The binder in this case covered an exposed β-strand of the CRISPR-associated exonuclease Cas4 from Geoglobus, together with the end of a neighbouring helix. It was a minibinder of 77 residues. The structures and outcomes described here were all computed, so every statement about binding is a prediction with no affinity measurement behind it.

Target sequence: MRFIASWVFKCPYWVYLKNKYPEYDGISRESVKRGREAEIKFREVLEERNVKFAYQKWLTLKTRYFTIVGKADFLTSDAVYEVKSVRRFREPSRNWVGQVNLYMAMSGRRKGVIVQYDGQGFEEHSLRFSRSLLDESISYFQDLYSGKFTRDYTQCSHCSYSFICLK

Starting binder sequence: MKEIEKKMLKELKKRFKSPKYFTKIFKMEFKKYKNKDGSIEYEIRVIFFLKKGRYVDVTMIYNPNTGMYKLRFKIKR

At the outset, the binder's fourth strand paired with the target strand, joining binder Y69, L71 and F73 to target S126, E124 and F122 through backbone hydrogen bonds. The binder's first helix and the loop after it lay against target E48 and R49. Each mutant was compared with the parent, meaning the best design up to that point. Replacements always refer to the binder, and the residues they touched belong to the target.

## Mutant 1: K17W, Y69S, F73W

In the starting design, loop residue K17 grazed target R49 and Y69 paired with S126. F73 lay against V45, F122 and E124, its backbone bonded to F122.

The mutant ranked about level with the parent, which was retained. W17 gained a backbone hydrogen bond to R49 and S69 an extra bond to S126, while binder R15 lost its own bond to S126. W73 preserved the packing on V45 and F122 and hydrogen-bonded to E124, suggesting that this site could accommodate a larger aromatic ring.

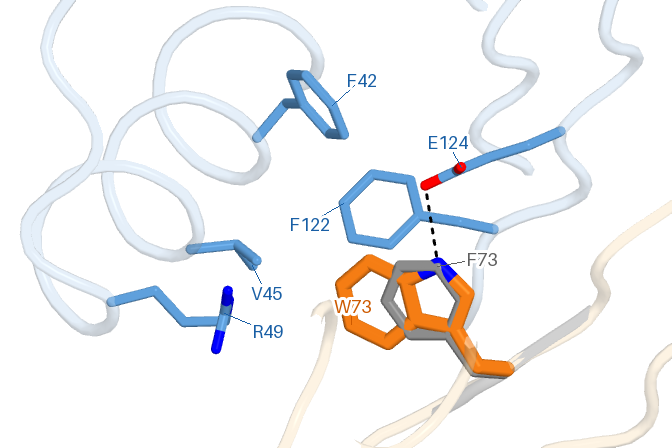
F73W beside target V45, F122 and E124, with the old side chain in gray, the new one in orange and target residues in blue. Throughout, dashed lines are the polar contacts of just the one model drawn; a bond that most other predictions lack is treated as absent in the text.

## Mutant 2: Y21D, M68L, K70R

Y21 rested on target E48, and M68 on S126 and L127. K70 lay across E123 and H125 and formed a salt bridge with E91.

Predicted binding was essentially unchanged, and the starting design remained the parent. L68 now touched R128, and R70 took E123 as its salt-bridge partner in place of E91. D21 put a negative charge near E48. These may have been even exchanges, or that repulsion may have cancelled a gain.

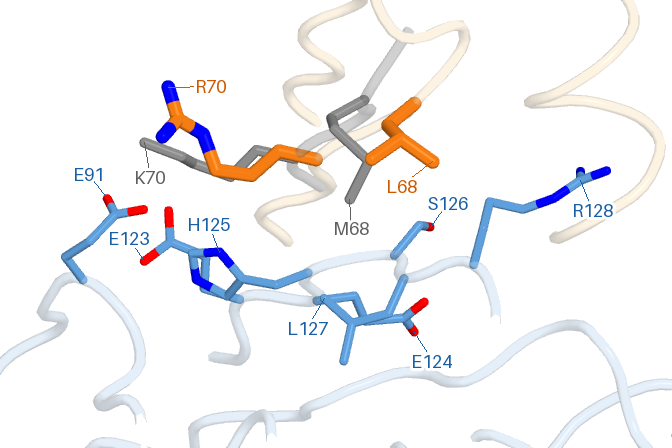
K70R and M68L with target E91 and the strand from E123 to R128.

## Mutant 3: S18N, P19T

Both replacements fell in the loop after the binder's first helix, where S18 touched target R49 and P19 had no lasting contact.

The pair was predicted to boost binding, and this mutant became the parent. N18 made a backbone hydrogen bond to N50, T19 settled against E48, and binder K20 bonded to E48 backbone to backbone. Binder E11 also gained a salt bridge with K111, although binder R15 lost its backbone bond to R49 and Y21 left E48. Removing the constrained proline may have helped the loop fit the end of the target helix, but neither replacement was tried alone.

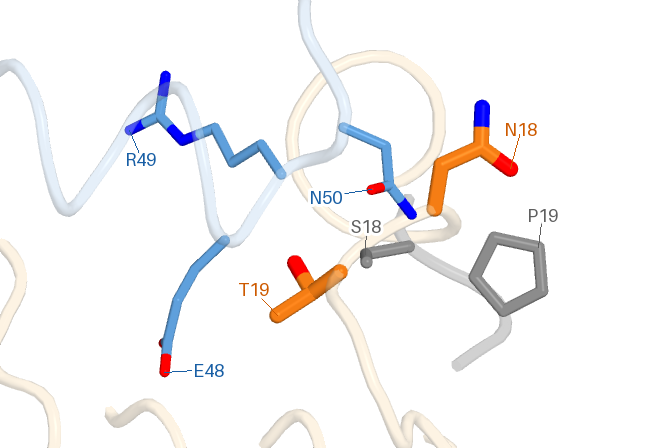
S18N and P19T next to target E48, R49 and N50.

## Mutant 4: R72H, F73L

On the pairing strand, R72 formed a salt bridge with target E123, and F73 rested on V45, F122 and E124.

This mutant ranked far worse and was discarded. No reliable bound arrangement emerged, so there were no new contacts to inspect. Histidine is shorter than arginine and mostly uncharged, and leucine lacks the broad face of phenylalanine. Either difference could have undermined the pairing.

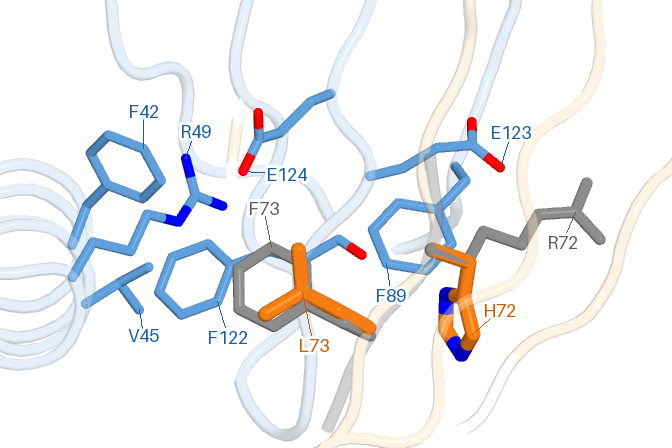
F73L and R72H with target V45, F89, F122 and E123.

## Mutant 5: F16Q, R72K, K74S

F16, in the first helix, leaned on target R49. R72 paired with E123, while K74 only brushed Q120 and G121.

Together the replacements were predicted to diminish binding sharply, and the parent stood. The binder could not be placed with confidence even though F73 remained and position 72 was still positive. Lysine may have been a poor substitute for arginine's flat guanidinium group, but the polar residue at 16 or the shortened side chain at 74 could equally have been responsible.

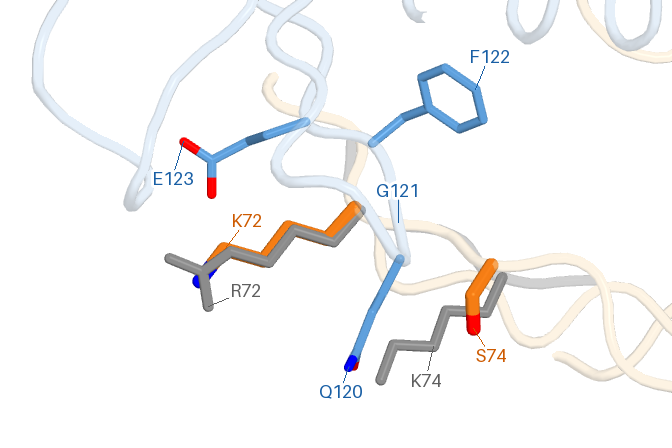
R72K and K74S beside the target stretch from Q120 to E123.

## Mutant 6: M68L, Y69W

At the start of the pairing strand, M68 touched target L127. Y69 both lay against S126 and hydrogen-bonded to it through the backbone.

A large boost in binding was predicted, and both replacements were carried forward. L68 stayed on L127, while W69 kept the bonds to S126 and spread onto V113 and E124. Binder T66 gained a backbone bond to R128, binder R15 took over from F16 against R49, and the bridge from binder E11 to K111 disappeared. The wider indole ring plausibly covered more surface. M68L had also appeared in the neutral second mutant, which pointed toward tryptophan without isolating its effect.

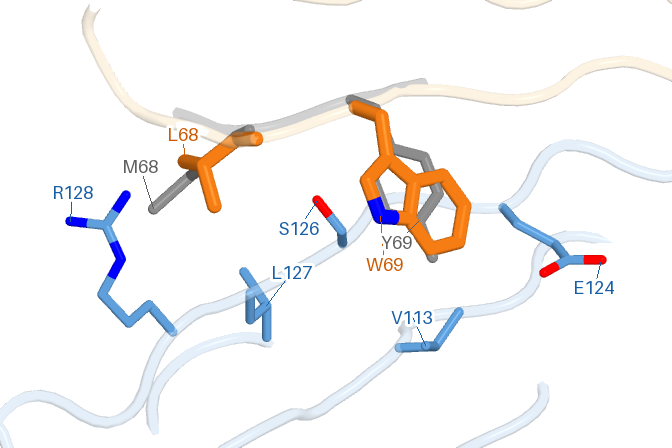
Y69W and M68L with target V113, E124, S126, L127 and R128.

## Mutant 7: L50F, P64A, K70R

Neither L50, in the second strand, nor P64, in a loop, had a persistent partner on the target. K70 lay across E123 and H125.

The mutant ranked better and took over as parent. F50 and A64 made no stable contact, and R70 touched only H125. Farther along, binder I75 gained a backbone bond to target Q120 and packed against F122, while binder T19 lost a hydrogen bond to E48. The strand pairing had lengthened, which may account for the gain, though the contacts did not reveal which replacement caused it.

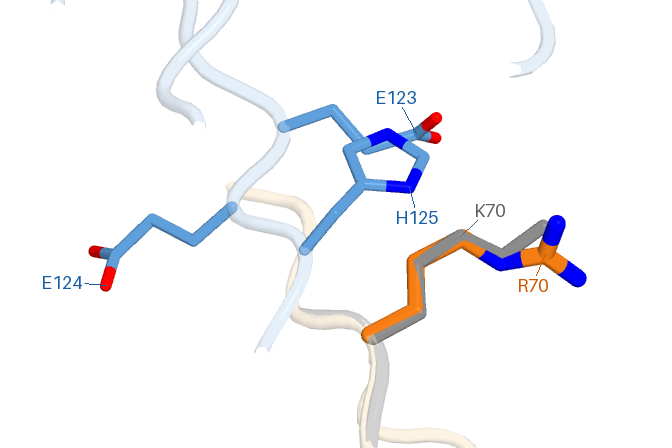
K70R beside target E123, E124 and H125.

## Mutant 8: L68Y, R70N, R72E

These positions lined one face of the pairing strand. L68 lay on target L127 and R128, R70 on H125, and R72 on F89 and E123, with a salt bridge to the latter.

Predicted binding fell steeply, and the parent was kept. No trustworthy complex was obtained. Glutamate at 72 would have faced the like charge of E123, a likely liability compounded by the loss of arginine at 70. The share owed to the bulkier Y68 was unknown.

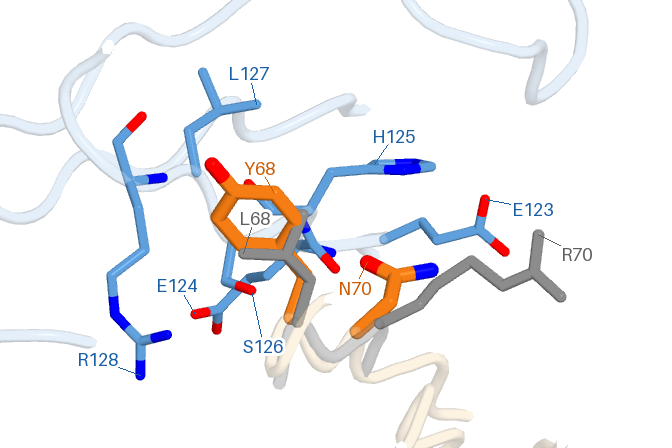
L68Y and R70N laid onto the parent's pose, along target E123 to R128.

## Mutant 9: E41D, G67K, I75Y

Binder E41, in the second strand, had no regular target contact, and G67 skimmed R128. I75 nestled among target K41, Y117, Q120 and F122, with a backbone bond to Q120.

This combination ranked better than the parent and replaced it. D41 and K67 had no lasting partners. Y75 gave up the isoleucine's contacts and lay against E48, while binder K74 hydrogen-bonded to Q120 and packed on Q120 and G121. The end of the strand may have found a better fit, but with contacts both lost and gained, the cause remained uncertain.

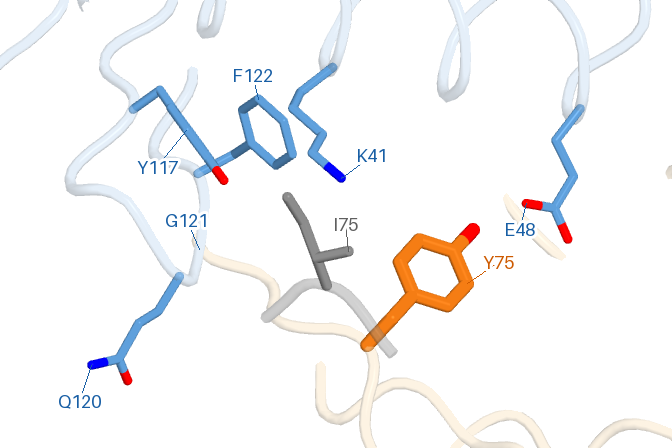
I75Y with target K41, E48, Y117, Q120 and F122.

## Mutant 10: F16V, R72A, F73L

In this parent F16 scarcely reached target R49. R72 still engaged F89 and E123, and F73 covered V45, F122 and E124.

The three replacements were predicted to diminish binding greatly and were dropped. The binder had no well-defined position on the target. Alanine could not form the salt bridge, and leucine again removed the aromatic ring. These losses seemed likelier causes than the change at the marginal F16 contact.

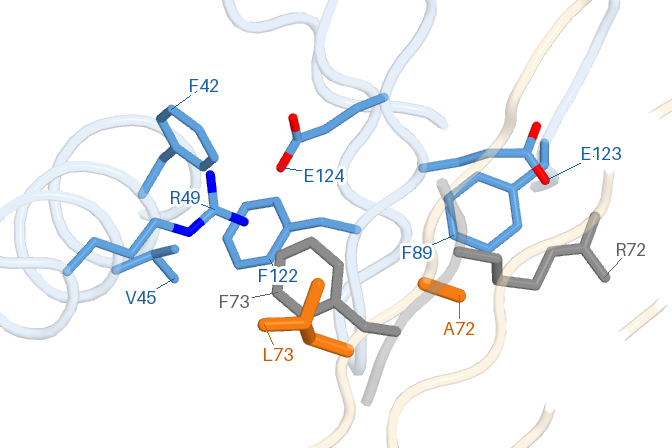
F73L and R72A near target V45, F89, F122 and E123.

## Mutant 11: L71F, R72Y, F73M

L71 packed on target E124 and paired with its backbone. Next along, R72 met F89 and E123, and F73 met V45, F122 and E124.

The mutant ranked far below the parent and was set aside. Its pose had shifted: F71 now bonded to the backbone of F122 and lay on F42, V45, F122 and E124, much as F73 had. Y72 moved to Q120 and G121, M73 touched V45 and E48, and binder W69 lost its bonds to S126. The strand had apparently slipped by two residues, perhaps because the patch around V45 and F122 favored an aromatic ring.

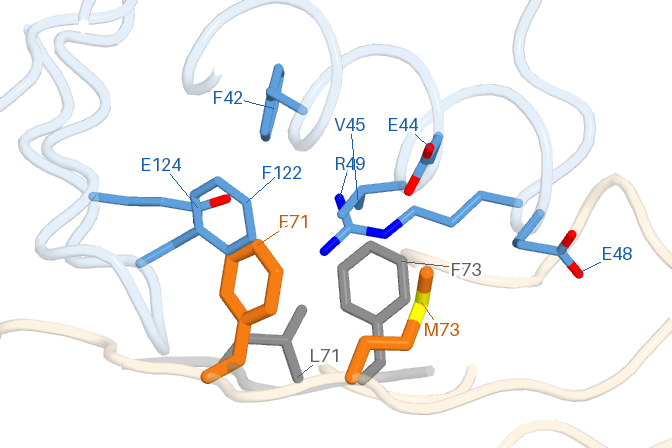
L71F and F73M with target F42, V45, E48, F122 and E124, the old binder laid onto the new pose.

## Mutant 12: R54K, L71E, F73E

R54, in the third strand, formed a salt bridge with target E48. L71 and F73 supplied nonpolar packing against E124, V45 and F122.

A severe loss of binding was predicted, leaving the parent in place. The calculation gave no dependable complex. In the parent's arrangement, the new glutamates would have sat near E124 and against nonpolar surface, probably incurring both repulsion and the cost of shedding water. Any effect of the conservative R54K could not be separated out.

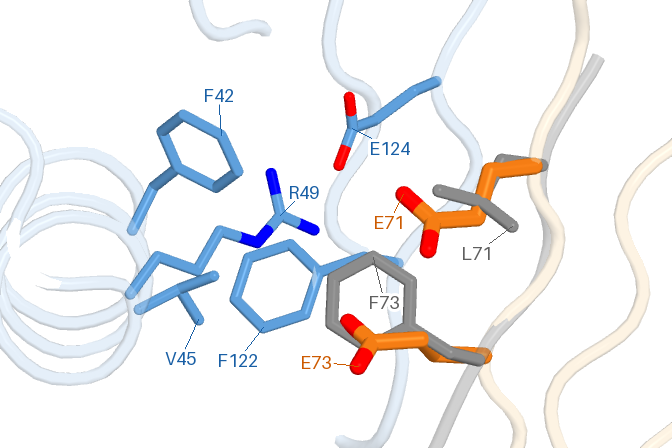
F73E and L71E laid onto the parent's pose, near target V45, F122 and E124.

## Mutant 13: I44L, V58L, N63H

I44 lay in the binder's second strand, and V58 and N63 in its third. None made sustained contact with the target.

The mutant nevertheless ranked much worse and was not kept. The new side chains also stayed off the target. Binder R15 moved from R49 to E124 and S126, binder F50 reached E48, and binder N18 lost its bond to N50. These changes did not readily explain so large a drop. Isoleucine and valine are β-branched and suit strands well, so the leucines may have disturbed the binder's own sheet.

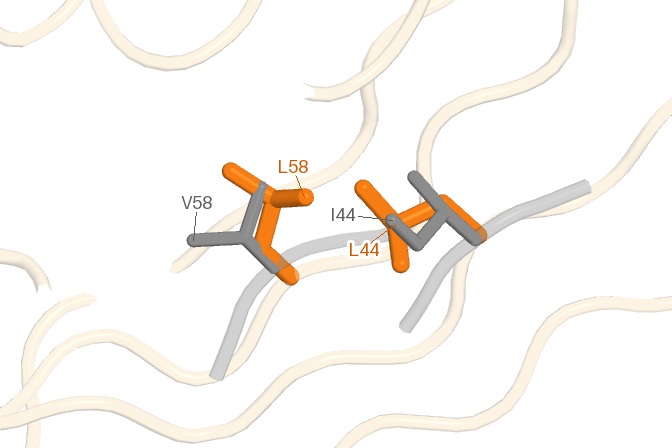
I44L and V58L, with no target residue near enough to be drawn.

## Mutant 14: R15I, L71E, F73I

R15 lay against target R49 despite their like charges. L71 was paired with E124, and F73 with F122, its ring reaching V45.

These replacements were predicted to diminish binding substantially, and the parent was retained. The binder adopted a different pose, in which I15 had no stable partner. E71 bonded to S126 and formed a salt bridge with R128, while I73 paired with the backbone of E124. The strand seemed to have slid opposite to the shift in mutant 11, and the new salt bridge apparently did not compensate for leaving V45 and F122.

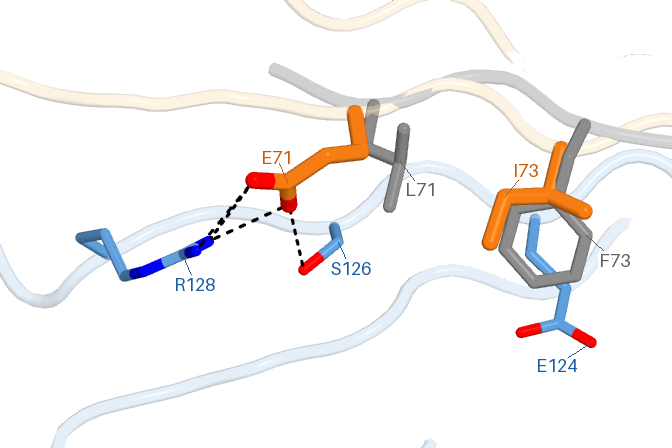
F73I and L71E with target E124, S126 and R128, the old binder laid onto the new pose.

## Mutant 15: F73I, K74L

F73 sat on target V45, F122 and E124. K74 lay against Q120 and G121 and hydrogen-bonded to Q120.

Once again the ranking was far worse, so neither replacement was adopted. No convincing binding mode was found. Isoleucine kept position 73 nonpolar but presumably could not cover the same surface as a ring, and leucine at 74 had no polar side chain to offer Q120.

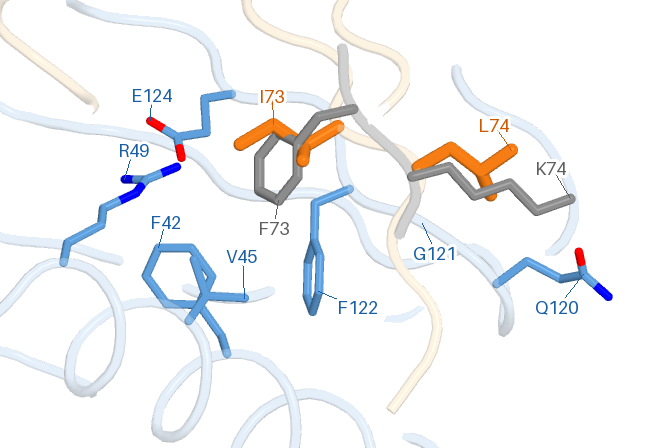
F73I and K74L near target V45, Q120, G121 and F122.

## What the predictions favored

The best design was mutant 9, which combined S18N, P19T, E41D, L50F, P64A, G67K, M68L, Y69W, K70R and I75Y. It ranked far better than the starting binder, and its interface was predicted with confidence.

Final binder sequence: MKEIEKKMLKELKKRFKNTKYFTKIFKMEFKKYKNKDGSIDYEIRVIFFFKKGRYVDVTMIYNANTKLWRLRFKYKR

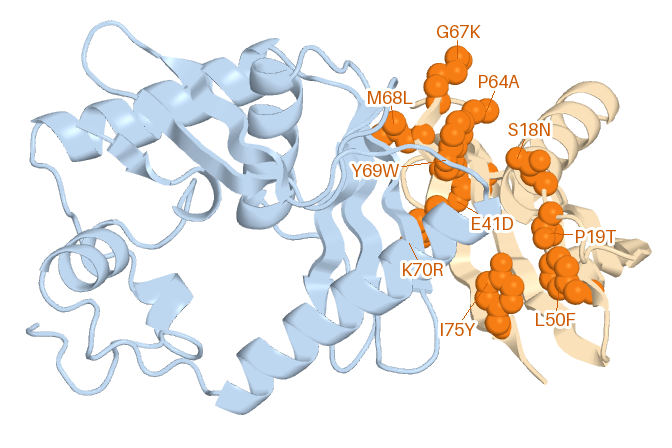
The whole final complex, with the target in pale blue, the binder in pale orange and side chains that differ from the start as orange spheres.

The predictions favored a binder strand held in register with the target strand, with binder positions 69, 71 and 73 paired to target S126, E124 and F122. Position 73 appeared to need an aromatic ring against V45 and F122: phenylalanine served and tryptophan was tolerated, whereas every mutant with another residue there ranked far worse. Leucine suited position 71, and tryptophan at 69, introduced with leucine at 68, accompanied the largest gain. On the strand's other face, the predictions favored arginine at 72 against target F89 and E123, and accepted lysine or arginine at 70 over H125. Positions 72 and 73 were never changed alone, so these preferences rested on recurring patterns.

Around the edges, the best design placed binder K74 at target Q120, binder R54 and Y75 at E48, and a proline-free loop carrying N18 at R49 and N50. The predictions argued against acidic residues at binder positions 71 to 73, against moving the aromatic ring along the strand, and against assuming that residues away from the interface could be replaced freely.